The target is a bacterial DUF86 domain-containing protein.

Target sequence: MKLDKQKIKKRFSEINESLAEISRLTGIKEKEFWKKKENLAAVKYYLLLAIEAVGSVCVHIAAKKYSKGVSTFGECFNELEKAGLFSKDLALSLRRMVKFRNKLIHQYWEIDNKKIFQYCRKNLDDFNRFMKKVNEIL

Starting nanobody, numbered sequentially along the chain: EVQLVESGGGLVQPGGSLRLSCAASGFNFRFAILSWVRQAPGKGLEWIGRIKSEILTQYNPSLQSLVTISRDNSKNTLYLQMNSLRAEDTATYYCARVGPGRKVLDYWGQGTTVTVSS

This is the structural model for those sequences.
């Protein structure tokens, strides 16, 4: 089945734009980041946008290339790991990414805001790793 | 302090090729979106293209067959490859960082001048 390259590239653009905003917001001194509550809110918003775009691309690939229907983003990453698209390490990182997304959405959990800041400083390359892998099959 | 420094300009013959470089510092280059823009003598600014990541680049349709934008995130360097140069490509070439909202170039280099002499 054919992948919709234009749809995927649009999602990549959304991911890249979100990463640029997250990187700008978290690229200041941590002390300065916490002075404005709006900084954390903006980072959460862009992180959700980026993760939703990753999930959308995953579901599309699962359906069109591998003929798999999936119910959750976590299931999607599992299926694409089984199919050999994602390494074990990348699939694990993507499942952790979805855990952050679920915590941000449900509002029932206590989240350590410093962990969100640290994730953005240390783990944004997981988005680039995802996009690079997908780009290899386009 | 954000800095962008272009290099690689000079005099080239029509039909020639040239690669411009833009060295970046003072920000997280790896996730930044960057653009190339040029200004011919006596003319307005002309957008060449932007690079959103190693794998996603957008070009001015009128120039896309003549230019290639790339980046080396390990060297914090943006590149513009230009081929089949013509006299109308004579301009000062700038690299710039795309700021919030994608409509603003918030930091610019000082430019490097390319002269295509017939």
């Amino acid at each position: 089945m054919k992948l919709d390259k234009q749809k995927i590239k649009k999602r990549f653009s959304e991911i890249n734009e979100s990463l640029a905003e997250i990187s700008r917001l978290t690229g200041i001194k941590e002390k300065e980041f916490w002075k404005k509550k709006e900084n954390l809110a903006a980072v959460k918003y862009y992180l959700l946008l980026a993760i939703e775009a990753v999930g959308s691309v995953c579901v599309h690939i699962a359906a069109k290339k591998y003929s798999k229907g999936v119910s959750t983003f976590g299931e999607c990453f599992n299926e694409l790991e089984k199919a050999g698209l994602f390494s074990k390490d990348l699939a694990l990182s993507l499942r952790r990414m979805v855990k952050f997304r679920n915590k941000l959405i449900h509002q029932y959990w206590e989240i350590d805001n410093k962990k969100i800041f640290q994730y953005c400083r240390k783990n944004l390359d997981d988005f680039n790793r995802f996009m690079k892998k997908v780009n290899e099959i386009l | 302090e954000v800095q962008l420094v272009e290099s690689g300009g000079g005099l080239v013959q029509p039909g020639g090729s040239l690669r411009l470089s833009c060295a970046a510092s003072g920000f997280n280059f790896r996730f930044a979106i960057l653009s190339w823009v040029r200004q011919a003598p006596g003319k307005g600014l002309e957008w060449i293209g932007r690079i959103k990541s190693e794998i996603l680049t957008q070009y001015n349709p009128s120039l896309q067959s003549l230019v290639t934008i790339s980046r080396d995130n390990s060297k914090n360097t943006l590149y513009l490859q230009m081929n089949s140069l013509r006299a109308e490509d004579t301009a000062t070439y700038y690299c710039a960082r795309v700021g919030p909202g994608r409509k603003v170039l918030d930091y610019w280099g000082q430019g490097t001048t390319v002269t295509v002499s017939s």

Every structure and effect reported here comes from computer prediction, not from measurement.

Q: In the binder's CDR1, I33 rests against target E17 and A20. What does I33→V do?

A: Predicted affinity is far lower, and the mutant cannot be placed reliably on the target. Valine is just one carbon smaller, which suggests that this spot needs a precise fit.

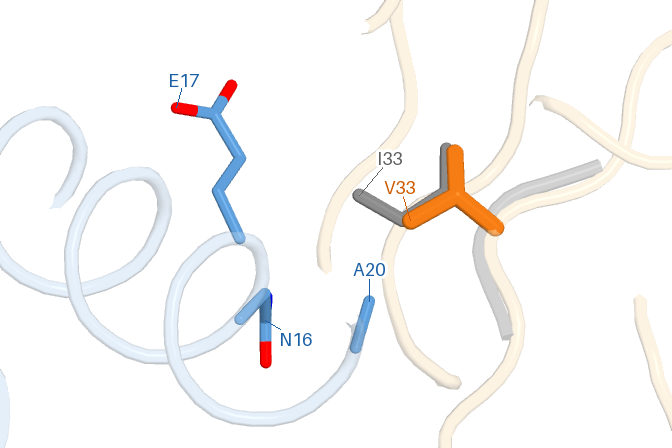
I33→V near target N16, E17 and A20, with the old side chain gray, the new one orange and target residues blue. The close-ups each come from a single predicted structure, whose polar contacts are dashed; some don't hold up in repeat predictions, and the text doesn't count them.

Q: Binder R30, also in CDR1, forms a salt bridge with target D125. How does R30→G fare?

A: It is expected to reduce affinity, so the starting design remains the parent. Glycine makes no lasting contact with the target, and the missing charge pair probably explains the drop.

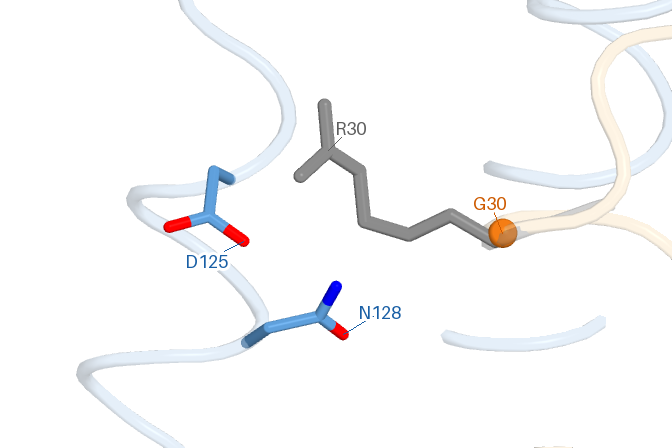
R30→G beside target D125 and N128.

Q: In CDR2, K52 lies against target S13 and N16, hydrogen-bonds to S13 and forms a salt bridge with E17. What follows from K52→L?

A: Predicted affinity is higher, and this mutant becomes the parent. Leucine still touches S13 and N16, while binder R50 now pairs with target E17 and binder E54 with target K132. Leucine may preserve the useful packing while letting its neighbors handle the charges.

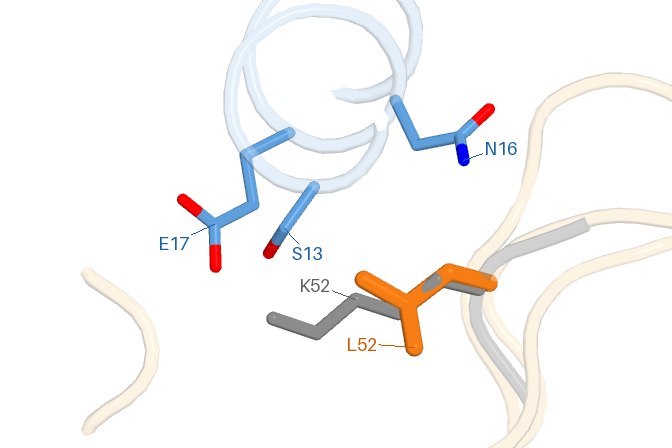
K52→L with target S13, N16 and E17.

Q: G101 in CDR3 only grazes target E21. What happens when G101→A adds a methyl group?

A: Predicted affinity is about the same, and the parent keeps glycine. Alanine finds no steady partner, so the methyl seems to add nothing.

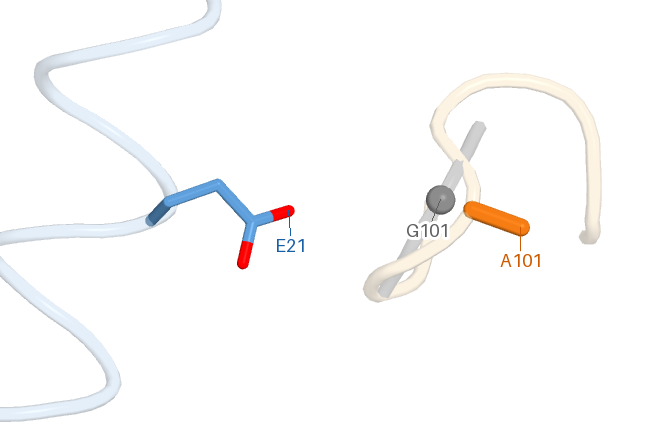
G101→A next to target E21.

Q: CDR2 residue S53 hydrogen-bonds to target N16. What is the effect of S53→F?

A: It is predicted to destabilize the complex severely, and no dependable binding arrangement emerges. Phenylalanine cannot make serine's side-chain hydrogen bond, and its ring is probably too large for the space.

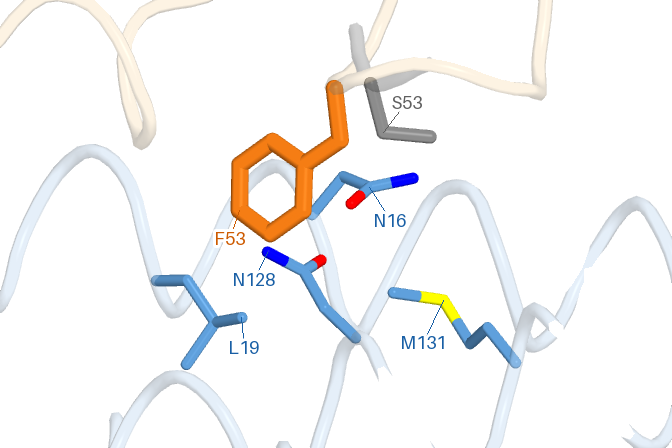
S53→F among target N16, L19, N128 and M131.

Q: In the same loop, I55 contacts target F12 and N135. How does I55→T compare with the parent?

A: Predicted affinity is much lower. Threonine touches target K132 and N135 but leaves F12. A smaller, polar side chain likely makes a poor substitute for isoleucine's hydrophobic contact with that ring.

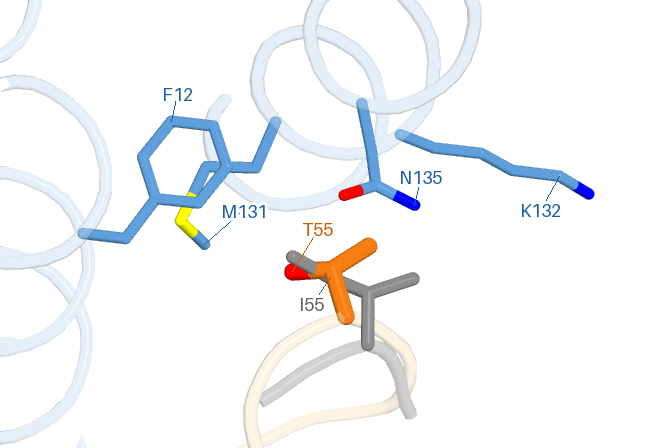
I55→T with target F12, M131, K132 and N135.

Q: Returning to binder I33, which sits against target E17 and A20, what does I33→Y bring?

A: It is expected to reduce affinity sharply, leaving the binder's placement uncertain. Together with the valine result, this suggests a snug site that tyrosine overfills and valine underfills.

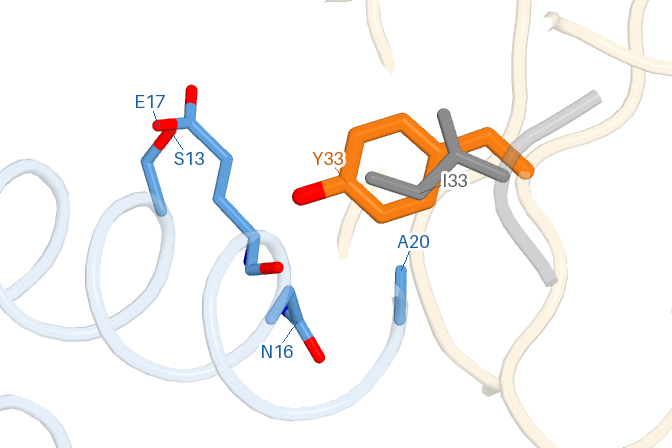
I33→Y near target S13, N16, E17 and A20.

Q: R102 in CDR3 lies along target E17 and forms a salt bridge with it. What about R102→F?

A: Predicted affinity is essentially unchanged, so arginine stays. The ring rests against target E17 and E21. That packing may offset the lost salt bridge, or the bridge may matter little with binder R50 also available to E17.

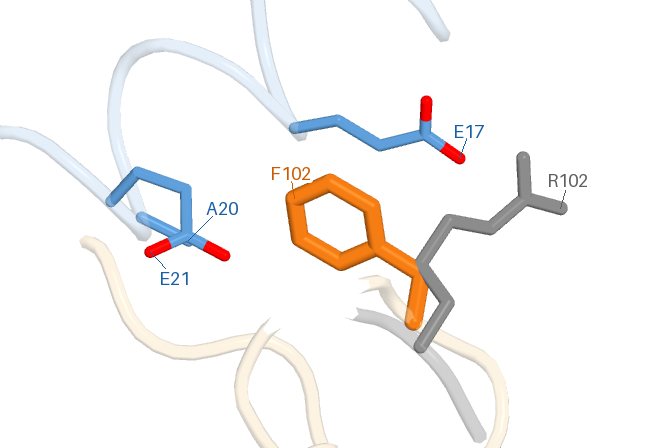
R102→F beside target E17, A20 and E21.

Q: CDR2 residue L56 leans on target F12 and S13. How does the complex respond to L56→E?

A: The mutation is predicted to destabilize it greatly, and no trustworthy bound structure results. Burying a charged carboxylate beside F12 probably costs too much in lost hydration.

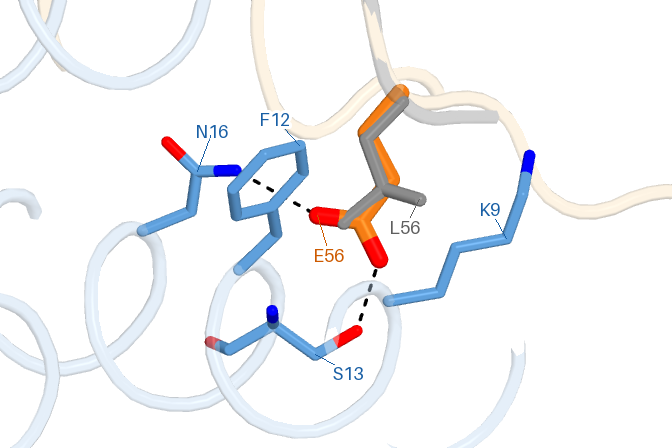
L56→E with target K9, F12, S13 and N16.

Q: R50 in CDR2 forms a salt bridge with target E17. What comes of R50→K, which keeps the charge?

A: Predicted affinity holds about level, and the parent is retained. Lysine only brushes E17. Elsewhere, binder V98 loses its backbone hydrogen bond to target R24, while binder R97 no longer sits close to that like charge. These losses and the eased repulsion may roughly cancel.

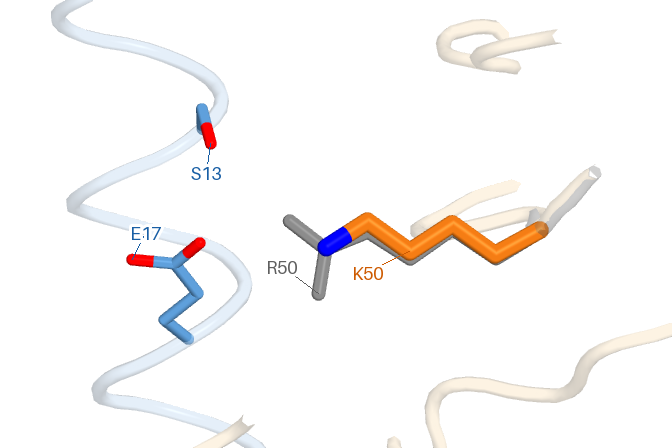
R50→K near target S13 and E17.

Q: F31 in CDR1 nestles among target L19, S23, L124 and D125. What does F31→V do?

A: It is expected to reduce affinity greatly. Valine reaches only L19 and L124, and binder N28 loses its hydrogen bond to target S23. Binder R30 gains a backbone hydrogen bond to target N128, but this apparently cannot make up for an underfilled patch.

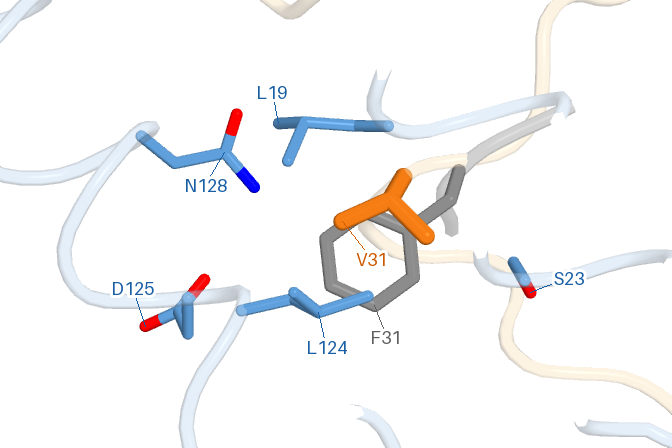
F31→V among target L19, S23, L124, D125 and N128.

Q: Binder L56 touches target F12 and S13. What if L56→F puts an aromatic ring there?

A: Predicted affinity is much the same, so leucine remains. The ring keeps those contacts and also reaches target K9. Binder Q58 gains a hydrogen bond to target S13, while binder S53 loses its bond to target N16. Given the glutamate result, hydrophobic character seems more important here than exact shape.

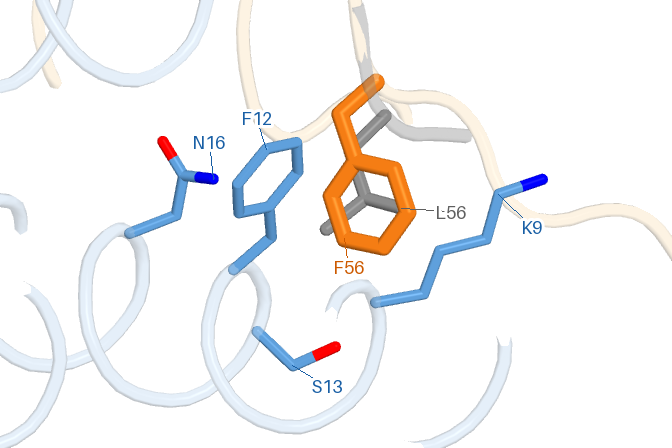
L56→F alongside target K9, F12, S13 and N16.

Q: How does F31→L fare, replacing the binder ring that covers target L19, S23, L124 and D125?

A: Predicted affinity is lower than the parent's. Leucine touches only S23 and L124, and binder N28 again loses its hydrogen bond to target S23. The penalty is smaller than with valine, consistent with a patch that rewards broad hydrophobic coverage.

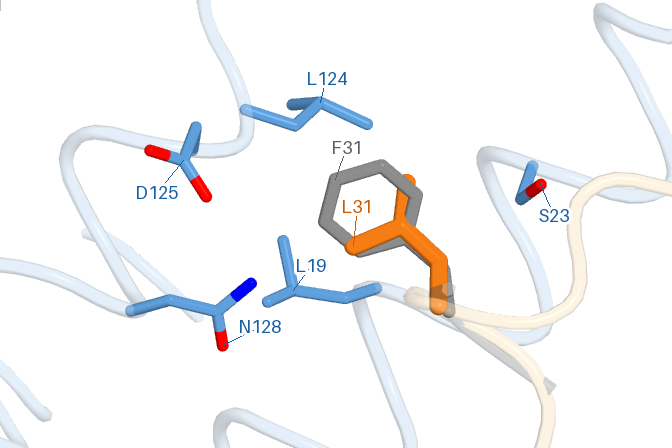
F31→L with target L19, S23, L124, D125 and N128.

Q: G99 in CDR3 makes only glancing contact with target R24. What is the result of G99→R?

A: It is expected to enhance affinity, and this mutant, which also carries L52, becomes the parent. R99 forms a salt bridge with target E21 and lies against R24 despite their like charges. Binder P100 shifts from target R24 to E17 and A20, and binder I33 reaches target N16. Binder R97 is no longer close to R24, and binder V98 loses its backbone hydrogen bond to it. The new bridge and packing probably outweigh the costs.

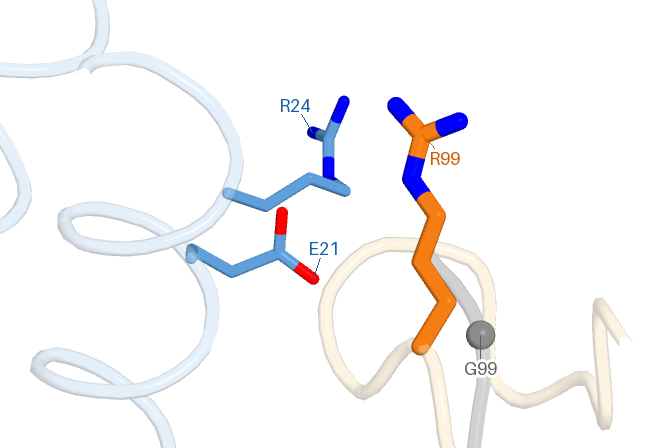
G99→R beside target E21 and R24.

Q: R97 in CDR3 now has only marginal contact with target R24. What does R97→G change?

A: It is predicted to destabilize the complex strongly. Glycine makes no persistent target contact, and binder R99 loses its salt bridge to target E21. R97's own contacts do not explain so large an effect. It may support the loop's shape, which a flexible glycine would loosen.

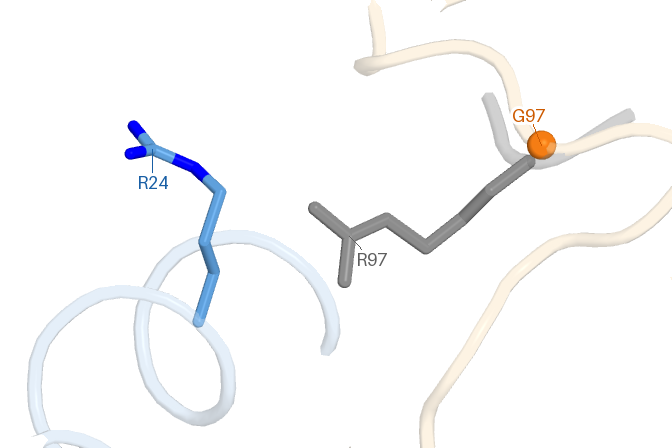
R97→G near target R24.

The best design overall carries K52→L and G99→R. Its predicted affinity is far higher than that of the start, and its interface is modelled with confidence.

Final sequence: EVQLVESGGGLVQPGGSLRLSCAASGFNFRFAILSWVRQAPGKGLEWIGRILSEILTQYNPSLQSLVTISRDNSKNTLYLQMNSLRAEDTATYYCARVRPGRKVLDYWGQGTTVTVSS

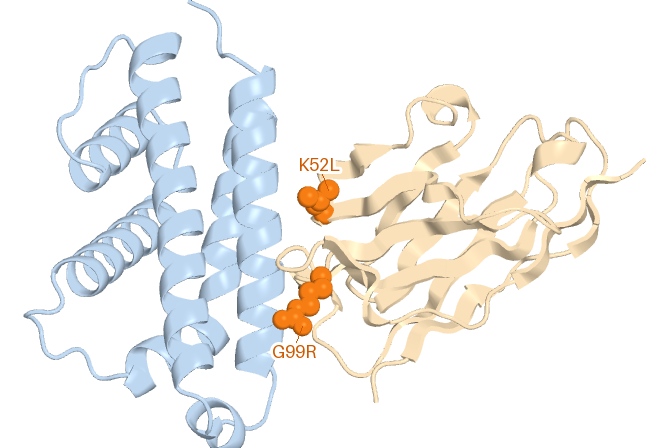
The whole final complex, with the target pale blue, the binder pale orange and the side chains changed by K52→L and G99→R as orange spheres.

On this helical target surface, the predictions favor closely fitted hydrophobic side chains: binder F31 against target L19 and L124, binder I33 against target A20, and binder I55 and L56 against target F12. Phenylalanine also serves at binder position 56, leucine is preferred to lysine at 52, and small serine to phenylalanine at 53.

Around this core, they favor complementary charges, with binder R30, R50, E54 and R99 meeting target D125, E17, K132 and E21, respectively, although E54 is never tested alone. Binder R97 is worth keeping despite its slight contact, while positions 50, 101 and 102 tolerate the substitutions tried. In the binder, the predictions argue against shrinking F31, resizing I33, adding a bulky ring at 53, placing polar or charged groups at 55 or 56, and stripping R30 or R97 down to glycine.